# Fitting a minibinder to phosphocarrier protein Chr

An exposed isoleucine, the second of an adjacent pair on a helix, marks this binding site on the Bacillaceae phosphocarrier protein Chr. Other hydrophobic side chains surround it, interrupted by a threonine and bordered by loops carrying an asparagine and an arginine.

Target sequence: MRVKEMKIIKNLPVDSLIKFIETANTFESDIRIKGGNFTIDAKSIIGVLTLVRAGLEVTLITQGDDEEEALKAISHLLL

The starting design, a helical minibinder of 84 residues: SRQKIKDELLKLILARKAQAKSQEDFNEQLLDFFYQLAESKRGKEVGKRALRKIEKKGDKDLLKVFKEDESIQDDLADFFERIQ

Here is the predicted structure of the unmutated complex.
Amino acid sequence: MRVKEMKIIKNLPVDSLIKFIETANTFESDIRIKGGNFTIDAKSIIGVLTLVRAGLEVTLITQGDDEEEALKAISHLLL
Amino acid sequence: SRQKIKDELLKLILARKAQAKSQEDFNEQLLDFFYQLAESKRGKEVGKRALRKIEKKGDKDLLKVFKEDESIQDDLADFFERIQ
């Protein structure tokens, strides 16, 4: 399991958030985004489009065979 | 299912409301969400329809408008179902 605390820097319009979800779905690992009062599946369009925005402080959690690659890819898309 | 998507959407919107600094902050975030949909290739029509319905109501309580206007929720549920 990999865990990374970070602040979402990048402003992500809807088309970019759709690409984010498509990228997340290429990984076998479970990918979660934990905020103050929420935890969402990074592979879920509803959670990502509704809750992800610039300025949020989140904890990224990846767990699976490709968890290192998933963490790197997902954090890069949010910076 | 459609109702499951609507239930999840409401839950997530309420979570967003709980983190907002004020009602005005939440209203701006919700409007920004629909503006970004209306500017996107995939969400253009659903975003435009939602914005027109919100403007027609004229109510400053956008959470109330969202919860009471099932057509906005239905449109979003259809959109999310299509792009999954």

All structures and binding effects here are computed, not measured. Each variant is built on and compared with the baseline, the best design so far. Residues belong to the binder unless marked as the target's.

## Helix 1 and the central patch

Does Leu9Arg/Arg16Met/Ser40Asn/Phe79Ala improve binding to the target? Prediction: no, it makes binding worse. In the baseline, Leu9 and Phe79 skirt the hydrophobic patch, Arg16 hydrogen-bonds to the backbone of target Thr50, and Ser40 rests on target Val14. The variant cannot be placed reliably, so no single mutation can be blamed.

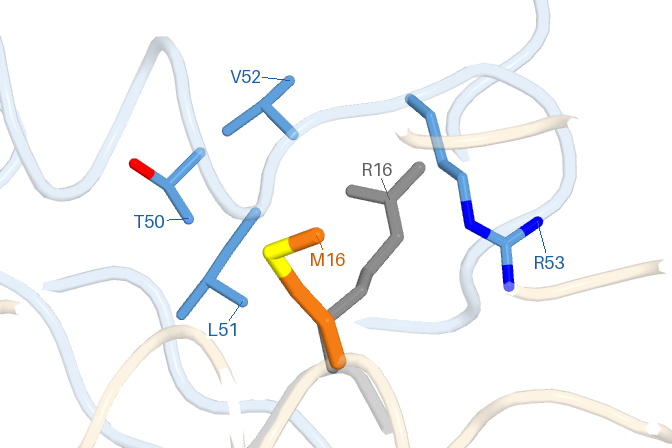
Arg16Met, overlaid on the earlier pose, with the old side chain gray, the new one orange and target Thr50, Leu51 and Arg53 blue. The close-ups each come from a single predicted structure, whose polar contacts are dashed; a bond that most other predictions lack is treated as absent in the text.

Is Leu12Gln/Gln36Val a stronger binder than the baseline? Prediction: no, weaker. Leu12 originally nestles among target Ile46, Thr50 and Leu51, while Gln36 on helix 2 only grazes the surface. The variant's position is too uncertain for contacts to explain the loss.

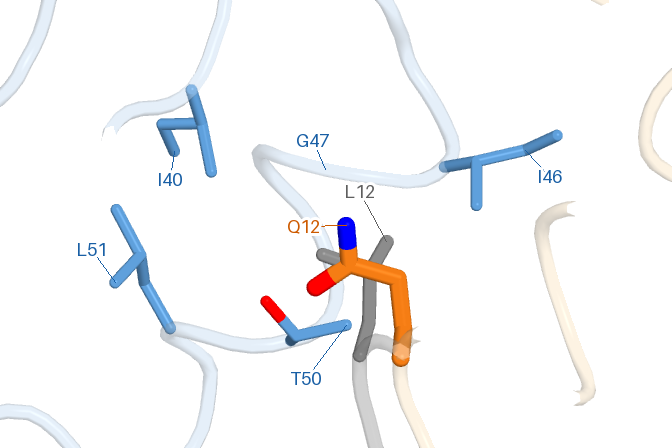
Leu12Gln beside target Ile46, Thr50 and Leu51.

## The acidic edge and the threonine

Weaker or stronger: the binder with Arg42Lys? Prediction: neither. Both side chains reach from helix 3 to target Ile18, and lysine adds a salt bridge to target Glu22. Exposed charge pairs often gain little because water competes for them, which may apply here. Arg42 stays.

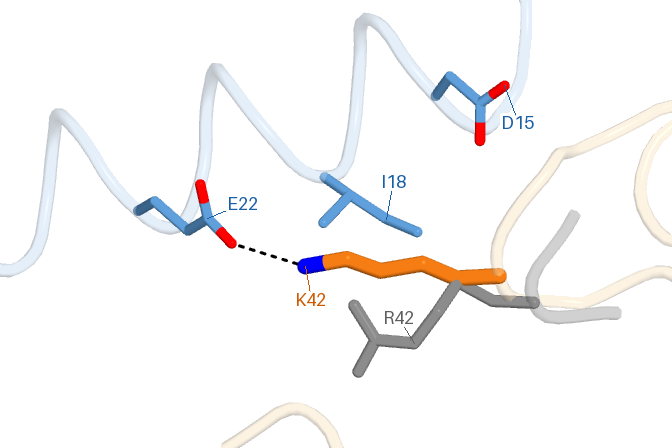
Arg42Lys near target Asp15, Ile18 and Glu22.

Does Leu12Asn improve binding? Prediction: yes, greatly. Asparagine gives up leucine's packing against target Ile46, keeps target Leu51 and forms a hydrogen bond with target Thr50. The short amide probably satisfies a polar group that leucine could only cover. This variant becomes the baseline.

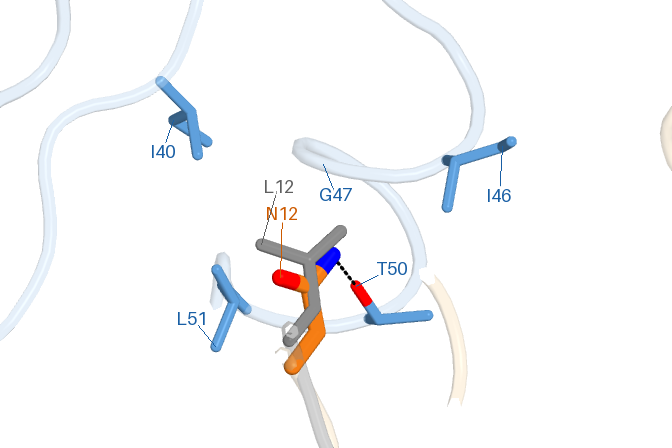
Leu12Asn among target Ile46, Thr50 and Leu51.

Is Ser40Val a stronger binder than the baseline? Prediction: no, far weaker. This loop position keeps target Val14 and now also presses on target Asp15. Meanwhile Lys41 loses its backbone hydrogen bond to that aspartate, Leu37 leaves target Val14, and Arg42 leaves target Ile18. The branched side chain seems to displace its neighbors.

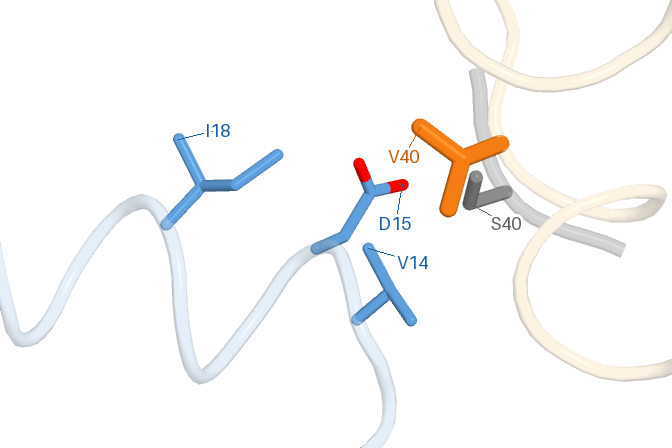
Ser40Val facing target Val14, Asp15 and Ile18.

## Helices 1 and 2 along the target's loops

Weaker or stronger: the binder with Arg16Met/Gln19Met/Phe33Leu/Lys67Glu? Prediction: stronger, and all four mutations carry forward. Met16 sacrifices the backbone bond to target Thr50 but removes a positive charge beside target Arg53. Met19 loses a hydrogen bond to target Asn37 but lies against both that residue and target Phe38. Leu33 settles onto target Leu49, which phenylalanine only brushed, while Glu67 makes no lasting contact.

Gln36 also gains hydrogen bonds to target Arg53 and the backbone of target Leu12. Less repulsion and closer packing are plausible causes, but the credit cannot be divided.

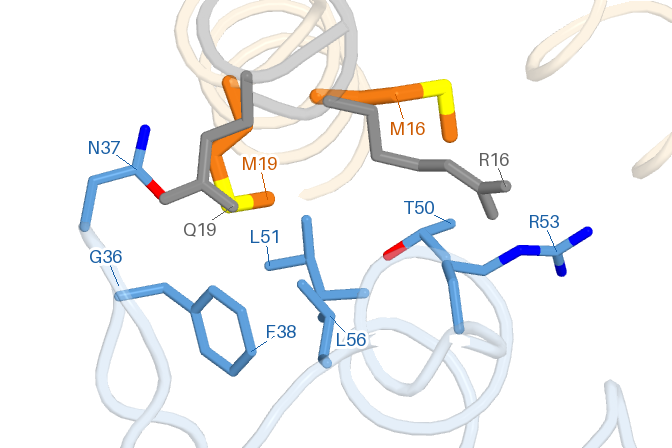
Gln19Met and Arg16Met with target Asn37, Phe38, Thr50 and Arg53.

Does Asn12His improve binding? Prediction: no, it makes binding worse. The ring spreads over target Ile46, Gly47, Thr50 and Leu51, but the hydrogen bond to the threonine disappears, as does Ala15's backbone bond to target Asn37. Broader contact apparently cannot replace those polar links.

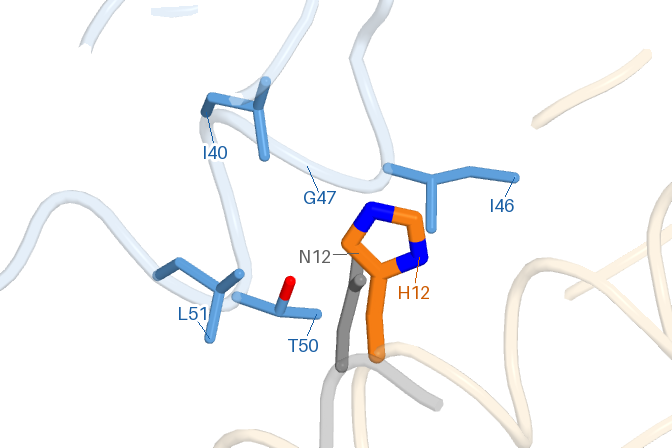
Asn12His against target Ile46, Gly47, Thr50 and Leu51.

Is Met16Tyr/Gln29Asp a stronger binder than the baseline? Prediction: no, much weaker. Where methionine made only light contact, Tyr16 bonds to the backbone of target Thr50 and leans on target Arg53. Asp29, like the glutamine before it, scarcely reaches that arginine. These contacts do not explain the drop.

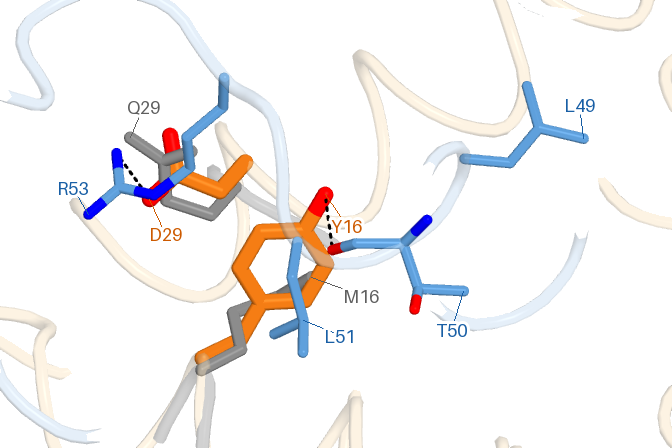
Met16Tyr and Gln29Asp around target Thr50 and Arg53.

## Helix 5 and the isoleucine pair

Weaker or stronger: the binder with Leu9Ser/Phe79Tyr? Prediction: far weaker. Leu9 lightly touches target Ile46 and Thr50 in the baseline, and Phe79 skims target Val14 and Leu49. Both replacements introduce hydroxyls, which may suit these oily surroundings poorly, but no dependable model of the complex emerges.

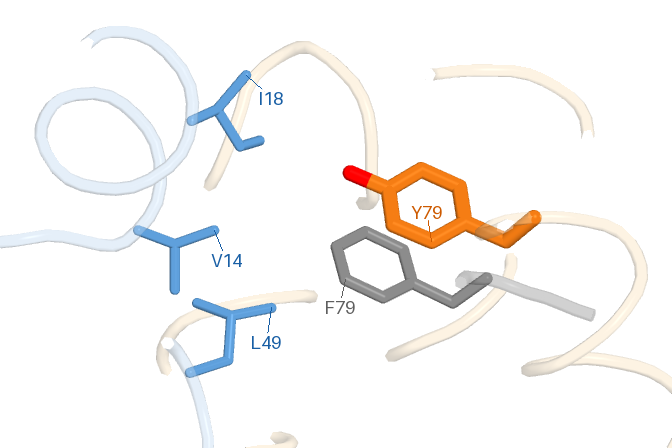
Phe79Tyr near target Val14, Ile18 and Leu49.

Does Ile5Tyr/Gln36Val improve binding? Prediction: no, it makes binding much worse. Position 5 still meets target Ile46, and position 36 still meets target Val14. Valine, however, cannot make glutamine's hydrogen bonds to target Leu12 and Arg53, and Asn12 loses its bond to target Thr50. These losses likely outweigh a new bond from Glu8 to target Ser44.

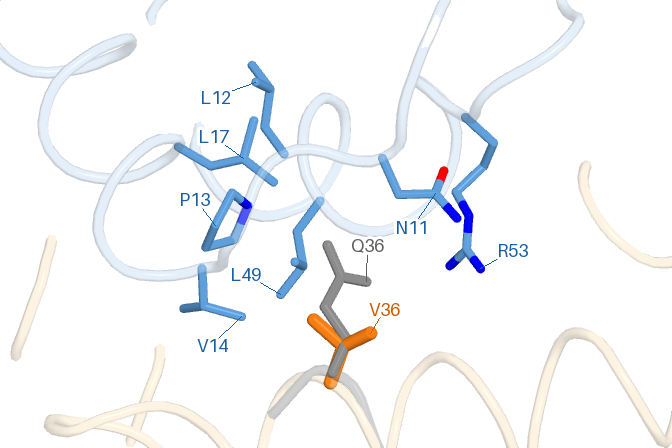
Gln36Val with target Asn11, Leu12, Val14 and Arg53.

Is Ala15Gly/Leu37Ile/Phe79Trp/Phe80His a stronger binder than the baseline? Prediction: no, far weaker. Phe80 spans target Ile45, Ile46 and Leu49, whereas histidine retains only the first. Gly15 loses the backbone bond to target Asn37, and Ile37 loses target Val14. Trp79 gains packing on target Ile45 and Leu49, apparently too little to compensate.

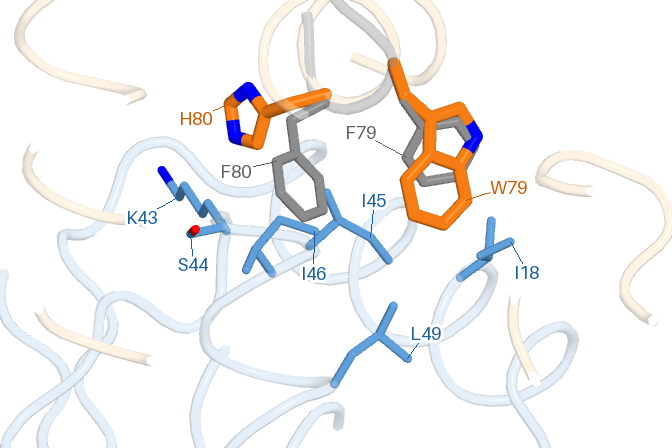
Phe80His and Phe79Trp by target Ile45, Ile46 and Leu49, with the old binder overlaid on the new pose.

Weaker or stronger: the binder with Asp32Glu/Ile83Val? Prediction: stronger, making this the baseline. Glu32 on helix 2 grazes target Arg53, as aspartate did, and now also target Asn11. The smaller Val83 keeps both partners, target Ile18 and Ile45. Such similar contacts leave the gain unexplained.

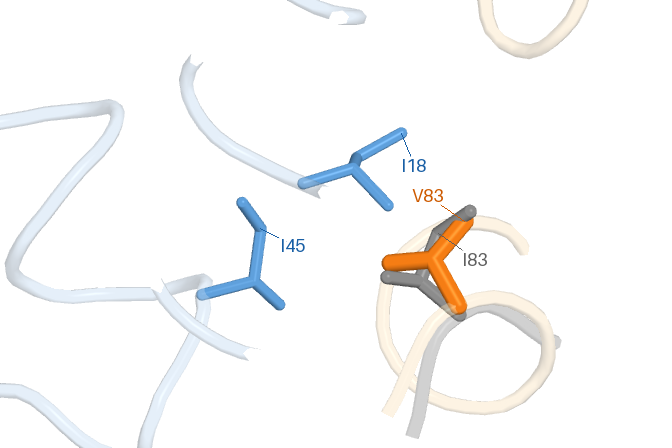
Ile83Val beside target Ile18 and Ile45.

## Around the rim of the patch

Does Leu9Tyr/Gln29Arg improve binding? Prediction: no, it makes binding far worse. Position 9 remains marginal, but Arg29 brings a positive charge against target Arg53, which glutamine hardly reached. Gln36 loses its hydrogen bonds to target Leu12 and Arg53. Repulsion may be responsible, though the tyrosine could contribute.

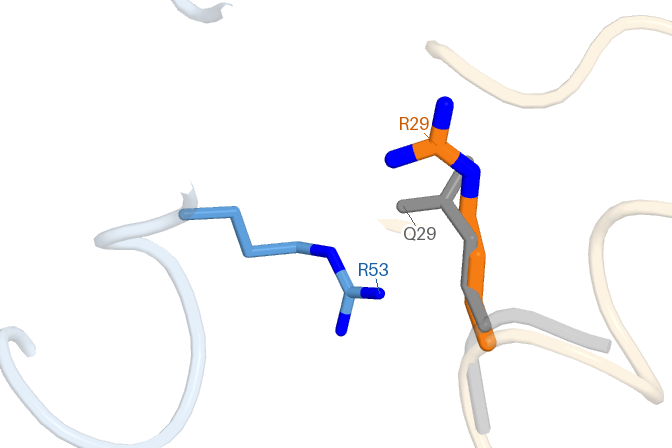
Gln29Arg next to target Arg53.

Is Phe79Gln a stronger binder than the baseline? Prediction: no, much weaker. The ring only brushes target Val14, Ile18 and Leu49, and glutamine holds no steady contact. Leu33 also loses its packing against target Leu49, suggesting that Phe79 supports other side chains at the interface.

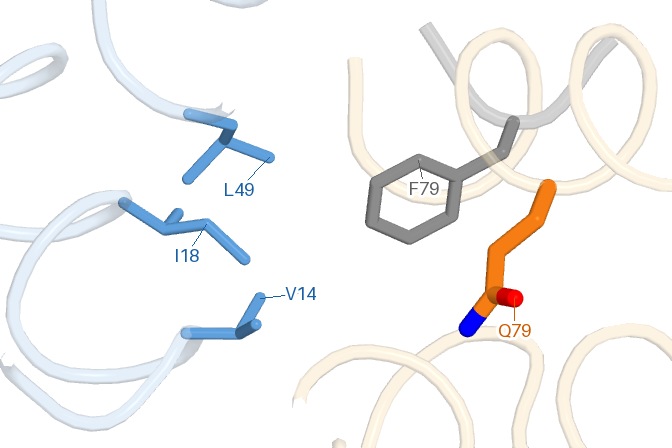
Phe79Gln with target Val14, Ile18 and Leu49.

Weaker or stronger: the binder with Met19Ser? Prediction: weaker. Methionine lies across target Asn37 and Phe38, while serine just reaches the asparagine. It is probably too short and polar to cover the aromatic ring.

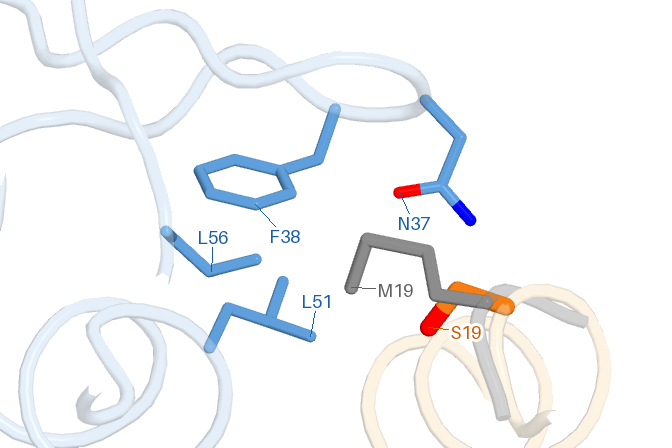
Met19Ser opposite target Asn37 and Phe38.

Does Asn12His/Ala15Ile/Leu33Phe/Val83Ile improve binding? Prediction: no, it makes binding much worse. Ile15 gains target Phe38 and Leu51, Phe33 adds target Thr50, and Ile83 keeps valine's partners. But position 12 loses its hydrogen bond to target Thr50, and position 15 its backbone bond to target Asn37. Histidine, already unfavorable alone, likely accounts for part of the loss.

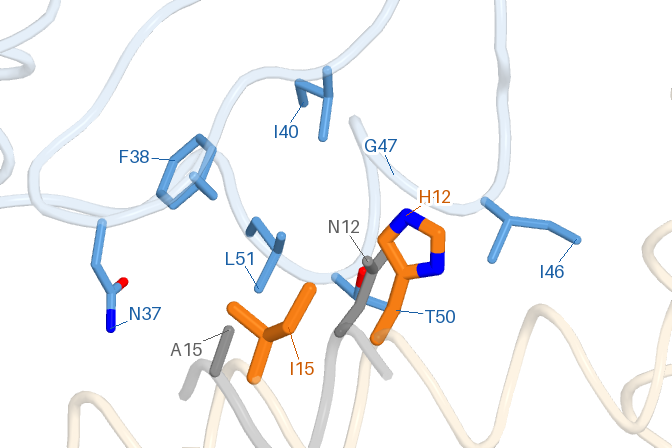
Asn12His and Ala15Ile among target Asn37, Phe38, Thr50 and Leu51.

## The whole interface

The best design overall carries Leu12Asn/Arg16Met/Gln19Met/Asp32Glu/Phe33Leu/Lys67Glu/Ile83Val and is predicted to bind far better than the start, with a confidently modelled interface.

Final sequence: SRQKIKDELLKNILAMKAMAKSQEDFNEQLLELFYQLAESKRGKEVGKRALRKIEKKGDKDLLKVFEEDESIQDDLADFFERVQ

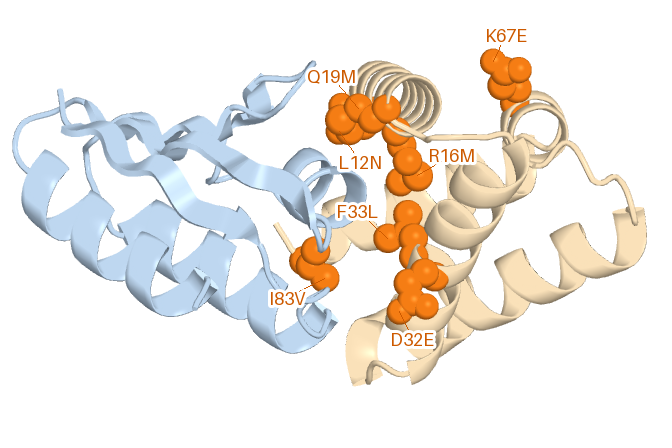
The final complex, with the target pale blue, the binder pale orange and side chains that differ from the start as orange spheres.

The predictions favor hydrophobic cover for the target's oily helices: Ile5 on target Ile46, Leu33 on target Leu49, Leu37 on target Val14, Phe80 across the isoleucine pair, and Val83 on target Ile18 and Ile45. They also favor phenylalanine at position 79, despite its faint contacts, and a long nonpolar side chain at 19 to reach target Phe38.

Around that packing, the preferred polar links are precise: a short amide at 12 for target Thr50, glutamine at 36 for target Arg53 and the target's Leu12 backbone, and Ala15's backbone for target Asn37.

The models argue against histidine at 12, valine at 40, serine at 19 and glutamine at 79. Less certainly, since those mutations come in combinations, they disfavor positive charge near target Arg53. Several bulkier variants add contacts and still fare worse, so check which hydrogen bonds and neighboring contacts a new side chain displaces.